Q: The target is an RNase H type-1 domain-containing protein from Gossypium.

Target sequence: MQRNGLWRPPKSGIIKLNFDASFENNSNFSISAVLARDSEGLIMGACTYPIVDVADAFVAKARACERALYFARDMGFRKVVVEGDSLTVIKKLKTNFTDRSILSPISQHIRVLAEAFEEVTYNFVPREVNRAAHELATVGRTQKHPCFWVEEAPPLVAEVAELDRQA

Starting binder: MKKRKKKKRKLFKKFLKKFMKELNKEFQEKIKRFFEHTGGNPNPEQFFEIRAAFIKVRRLAKKILRRELKRLLKR

All structures and outcomes here are computed, not measured.

Is p.Lys32Trp with p.Phe48Trp a neutral change for binding?

A: No, it is predicted to be highly detrimental. The binder's Lys32, in helix 1, rests against target His145, and its Phe48, in helix 2, against target Arg73 and Asp74. With both tryptophans, no reliable placement emerges. Bulk may be the problem, but neither swap can be singled out.

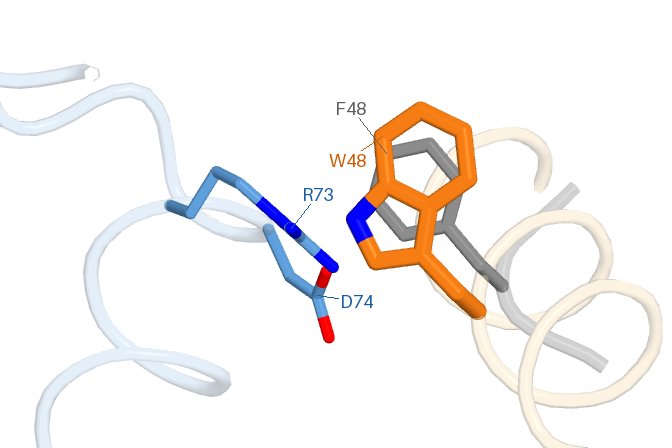
The p.Phe48Trp swap beside target Arg73 and Asp74, with old side chains gray, new ones orange and target residues blue. Throughout, dashed lines are the polar contacts of just the one model drawn; a bond that most other predictions lack is treated as absent in the text.

Q: Does p.Lys62Arg improve binding, or is it a liability?

A: It's a major predicted liability. The binder's Lys62, in helix 2, forms a salt bridge with target Glu151. Arginine preserves the charge, yet the complex can no longer be modelled confidently.

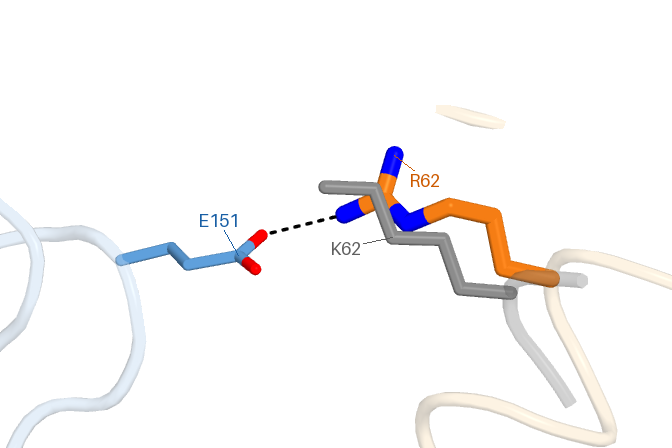
The p.Lys62Arg swap near target Glu151.

Q: Evaluate p.Asn24Arg: better binder, worse or equivalent?

A: Worse, by prediction. In binder helix 1, Asn24 hydrogen-bonds to target Glu152 and the Val150 backbone. Arginine instead reaches target Trp149 and the Phe148 backbone, while the binder's Phe27 loses its packing on Phe148 and Val150, a plausible cost.

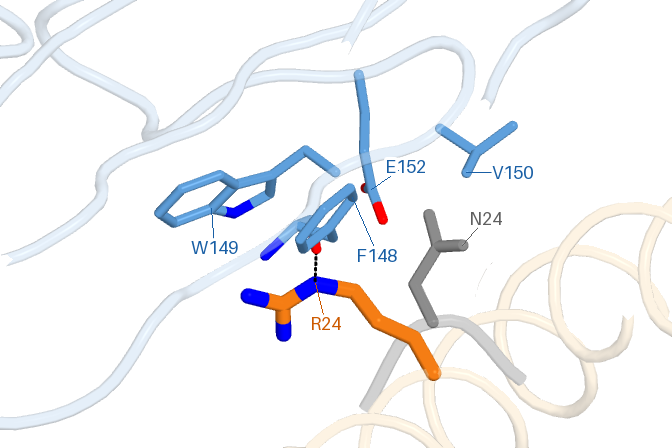
The p.Asn24Arg swap with target Phe148, Trp149, Val150 and Glu152.

Q: True or false: p.Arg51Phe would favor binding.

A: False; predicted binding is about unchanged. The binder's Arg51, in helix 2, pairs with target Asp74 but lies near the like-charged Arg67. Phenylalanine trades both for packing against target Phe71, Asp74, Met75 and Phe148. Gains and losses seem to cancel, and the starting binder remains the working design.

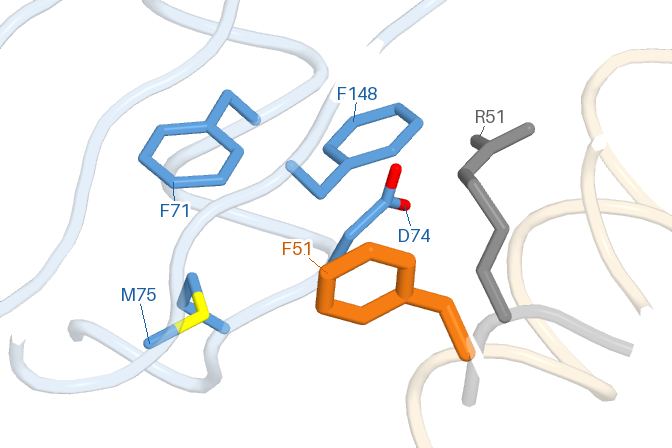
The p.Arg51Phe swap among target Phe71, Asp74, Met75 and Phe148.

Q: Should I expect p.Phe35Trp to boost binding?

A: Yes, a boost is predicted. In binder helix 1, Phe35 lies against target His145 and Pro146. Tryptophan keeps those, adds Tyr49 and Pro50, and hydrogen-bonds to the Lys144 backbone. Its broader ring probably covers this ring-rich patch better. The swap joins the working design.

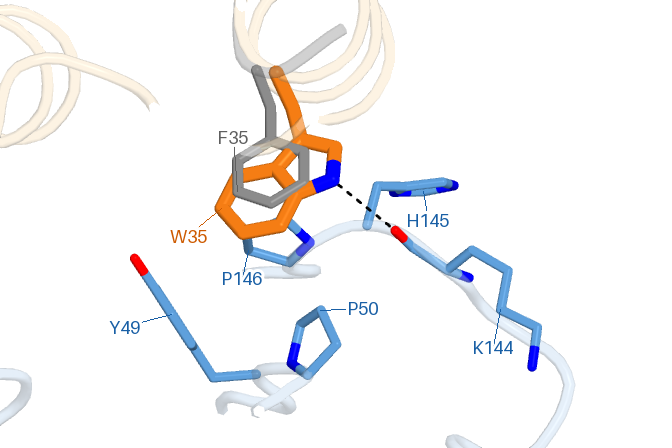
The p.Phe35Trp swap with target Tyr49, Pro50, Lys144, His145 and Pro146.

Q: I'm thinking about p.Phe48Ser. Worth it?

A: Probably; a gain in binding is predicted. Where phenylalanine only leans on target Arg73 and Asp74, serine hydrogen-bonds to both, and the binder's Glu45 gains a salt bridge to Arg73. A small polar group seems to suit this charged surface. It is carried forward.

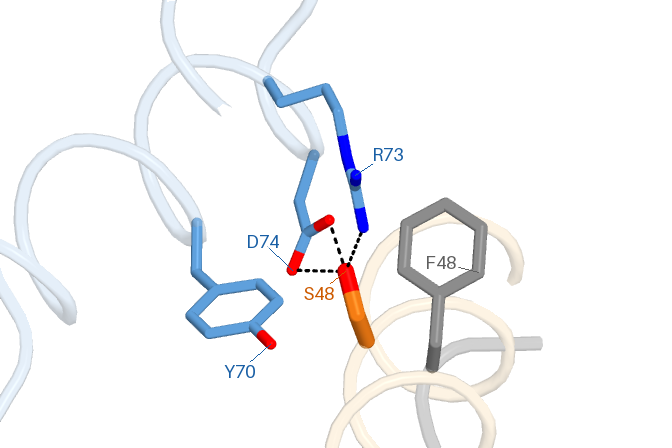
The p.Phe48Ser swap beside target Tyr70, Arg73 and Asp74.

Q: Is p.Phe27Glu with p.Arg58Gln neutral?

A: No, predicted binding suffers badly. The binder's Phe27 packs against target Phe148, while its Arg58, in helix 2, grips target Val150 and pairs with Glu151. The variant has no dependable docked position. Either the lost ring or the lost positive charge could be responsible.

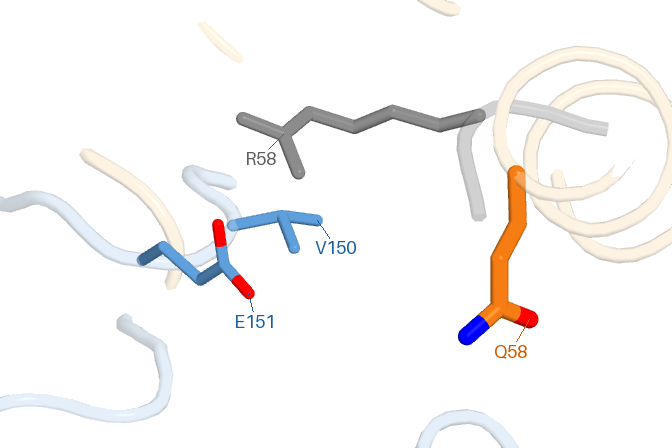
The p.Arg58Gln swap, overlaid on the earlier pose, near target Val150 and Glu151.

Q: Does p.Asn24Met with p.Gln28Asn help or hurt?

A: It improves predicted binding. In binder helix 1, Met24 gives up asparagine's hydrogen bonds to lie along target Phe148, Trp149 and Val150. Asn28 keeps glutamine's bond to the Phe148 backbone and adds packing against target Cys147 and Phe148. Both seem suited to this hydrophobic strand, so they share the credit and enter the working design.

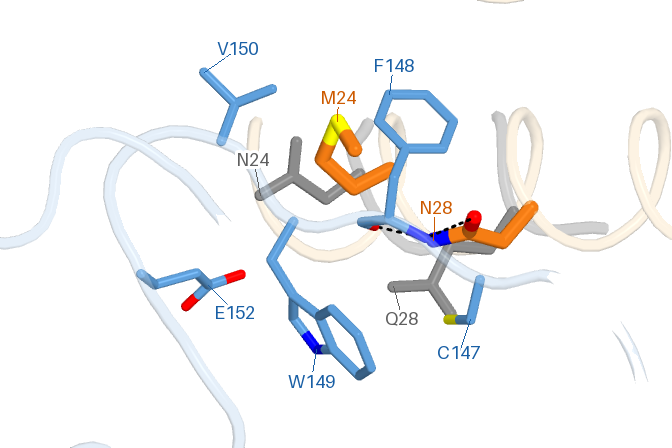
The p.Asn24Met and p.Gln28Asn swaps along target Cys147, Phe148, Trp149, Val150 and Glu152.

Q: Rate p.Lys17Arg with p.Lys18Ala: better, worse or equivalent?

A: Far worse, as modelled. Neither helix 1 position touches the target steadily, before or after. Elsewhere, the binder's Glu45 loses target Arg73, but the contacts don't explain why.

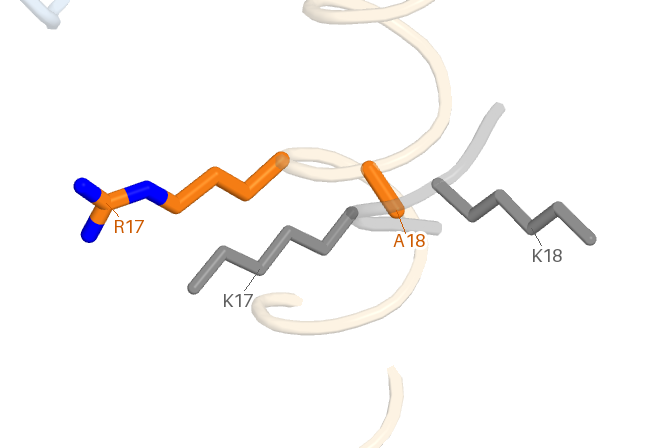
The p.Lys17Arg and p.Lys18Ala swaps, with no target residue close enough to show.

Q: True or false: p.Ile55Leu would favor binding.

A: False; it is predicted to disfavor binding strongly. In binder helix 2, Ile55 nestles against target Asp74, Met75 and Phe148, whereas leucine touches only Asp74. The binder's Arg58 and Arg59 also lose their bonds to the backbones of target Val150 and Met75, respectively. Branching apparently matters here.

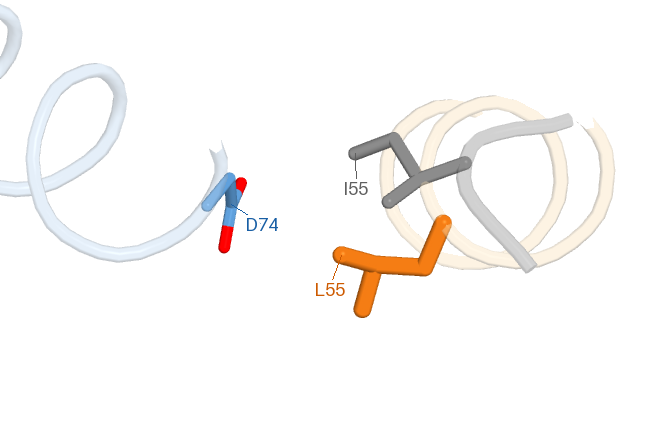
The p.Ile55Leu swap near target Asp74, with the old binder overlaid on the new pose.

Q: Should I expect a boost from p.Lys62Arg on the current working design?

A: No, expect a steep decline. The lysine's salt bridge to target Glu151 disappears, and arginine finds no lasting partner. The binder's Glu45 and Ser48 also lose target Arg73. Equal charge evidently doesn't ensure equal fit.

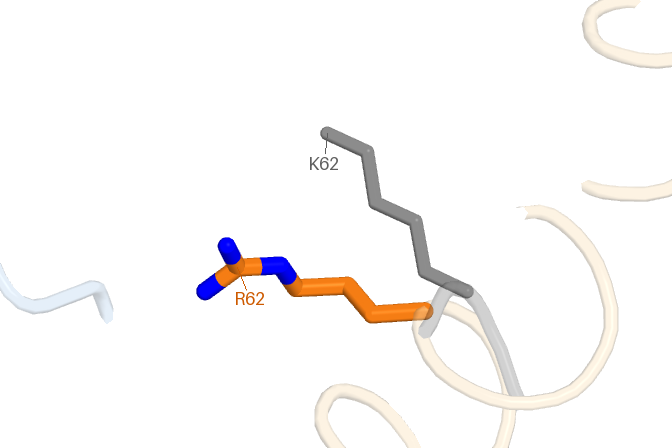
The p.Lys62Arg swap, with the old binder overlaid on the new pose and no target residue close enough to show.

Q: Is p.Met1Ser worth making?

A: Not for binding; no real change is expected. Neither residue at the binder's N-terminal tip makes steady target contact. Methionine stays.

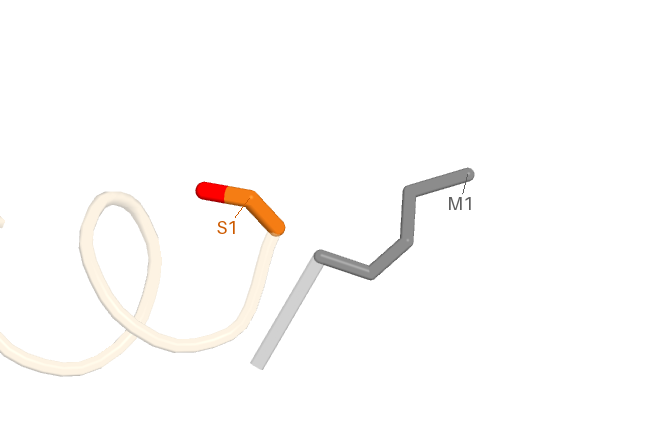
The p.Met1Ser swap, with no target residue close enough to show.

Q: Is p.Ile31Val with p.Arg51Leu neutral?

A: No, it's detrimental in the prediction. In binder helix 1, Val31 keeps isoleucine's contact with target Pro146 and adds Phe148. Leu51 still packs against target Phe71 and Phe148 but cannot form the Asp74 salt bridge. Phenylalanine drops that bridge harmlessly in round four, so its loss may not be the whole explanation.

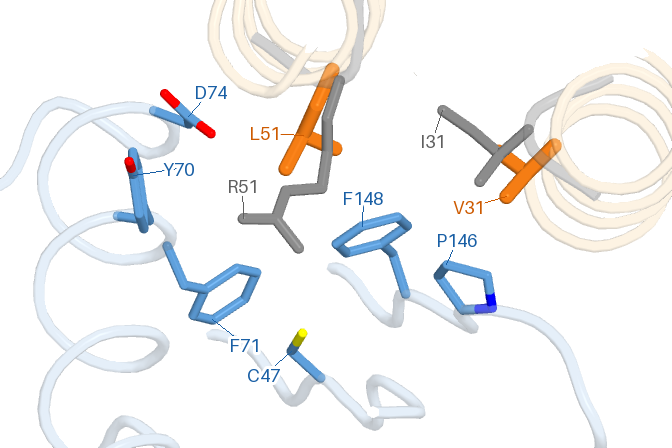
The p.Arg51Leu and p.Ile31Val swaps with target Cys47, Tyr70, Phe71, Asp74, Pro146 and Phe148.

Q: Is p.Arg58Thr an improvement or a liability?

A: A severe predicted liability. Threonine still touches target Val150 but loses arginine's bond to that backbone and its salt bridge with Glu151. Length and positive charge both appear useful, consistent with round seven.

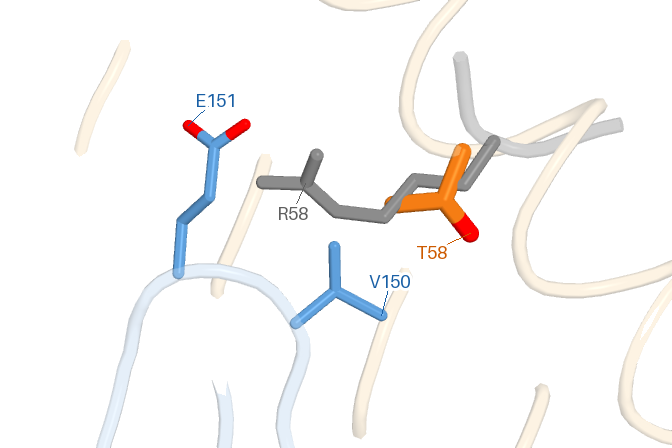
The p.Arg58Thr swap near target Val150 and Glu151.

Q: Evaluate p.Phe47Trp with p.Ile55Leu.

A: A much worse binder is predicted. In binder helix 2, Trp47 keeps phenylalanine's packing against target Tyr49 and Pro146, adding Phe148 and a hydrogen bond to Tyr49. Leu55 again loses target Met75 and Phe148. Since leucine alone is so costly, tryptophan's own effect is unclear.

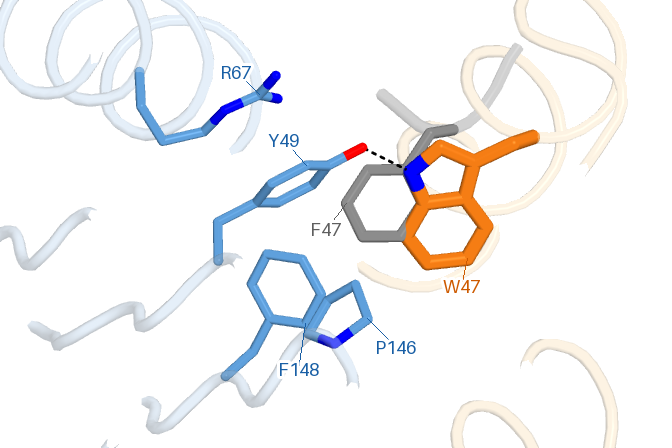
The p.Phe47Trp swap with target Tyr49, Arg67, Pro146 and Phe148.

Q: True or false: p.Lys17Arg with p.Phe47Trp would favor binding.

A: False; predicted binding falls sharply. The binder's Arg17 now grazes target Glu151 and its Trp47 adds target Phe148, but the binder shifts, and its Phe27 and Asn28 stop packing there. Each swap appears in another losing pair, so blame stays unassigned.

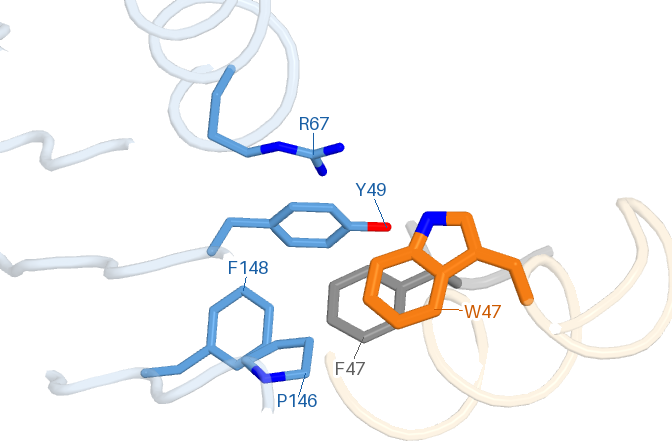
The p.Phe47Trp swap among target Tyr49, Arg67, Pro146 and Phe148.

Q: Should I expect p.Asn28Tyr with p.Lys32Leu to boost binding?

A: No, expect a large drop. Leu32 still meets target His145, as lysine does. Tyr28 abandons asparagine's bond to the target's Phe148 backbone and reaches Phe71 and Asp74. The binder moves, its Met24 and Phe27 leaving Phe148. Tyrosine may be too large, though it isn't tested alone.

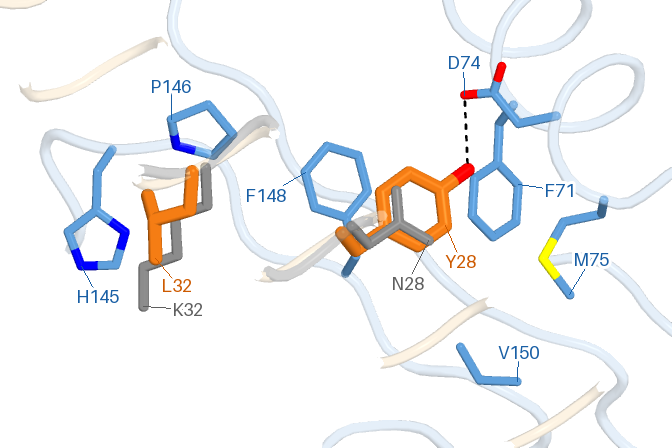
The p.Asn28Tyr and p.Lys32Leu swaps with target Phe71, Asp74, Met75, His145, Pro146, Phe148 and Val150, with the old binder overlaid on the new pose.

Q: What about p.Lys5Met with p.Lys62Arg? Worth it?

A: Probably not; binding is predicted to fall far. Position 5, in binder helix 1, has no steady target contact either way. Arg62 again forfeits the bridge to target Glu151, and the pose shifts. Given its solo results, arginine is the likely cause.

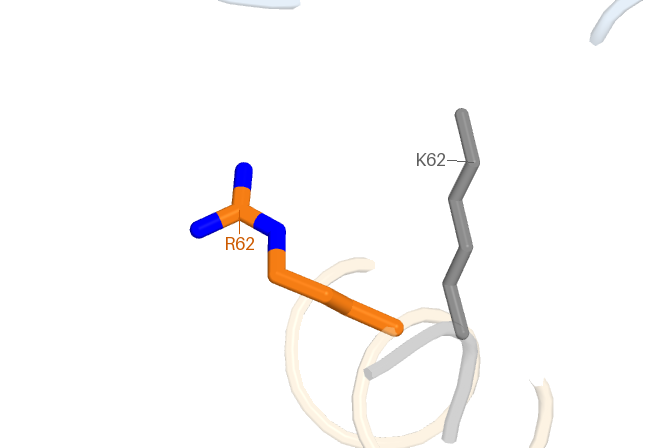
The p.Lys62Arg swap, with the old binder overlaid on the new pose and no target residue near enough to draw.

Q: Which design is best overall?

A: The one carrying p.Asn24Met, p.Gln28Asn, p.Phe35Trp and p.Phe48Ser. It is predicted to bind far better than the start, with a confidently modelled interface.

Final binder: MKKRKKKKRKLFKKFLKKFMKELMKEFNEKIKRFWEHTGGNPNPEQFSEIRAAFIKVRRLAKKILRRELKRLLKR

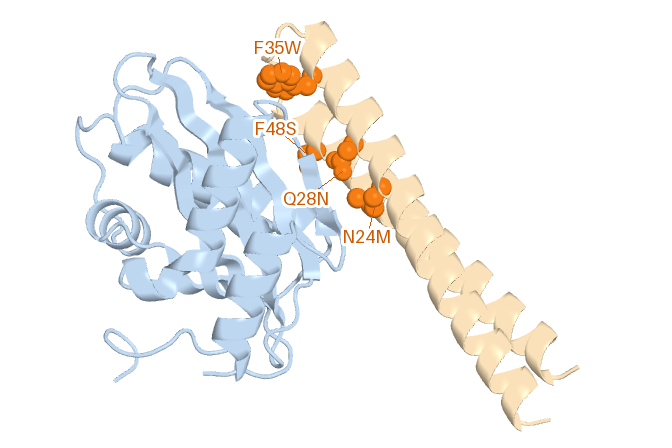
The final complex, with the target pale blue, the binder pale orange and the changed side chains as orange spheres.

Q: What does this target want from a binder?

A: The predictions favor hydrophobic cover around target Phe148, supplied by the binder's Met24, Phe27, Phe54 and Ile55, with a compact Asn28 bonding to the strand's backbone. They favor a broad aromatic at binder position 35, over target Tyr49, Pro50, His145 and Pro146, with Phe47 alongside.

At the charged edges, they favor a small polar residue at binder position 48, facing target Arg73 and Asp74, and the binder's Arg58 and Lys62 facing Glu151. Binder position 51 tolerates arginine or phenylalanine.

They argue against arginine at binder position 24 or 62, leucine at 55 and threonine at 58. Extra bulk at 28, 32, 47 or 48 is suspect, though tested only in pairs. Even conservative swaps, or swaps away from the interface, can carry a large predicted cost.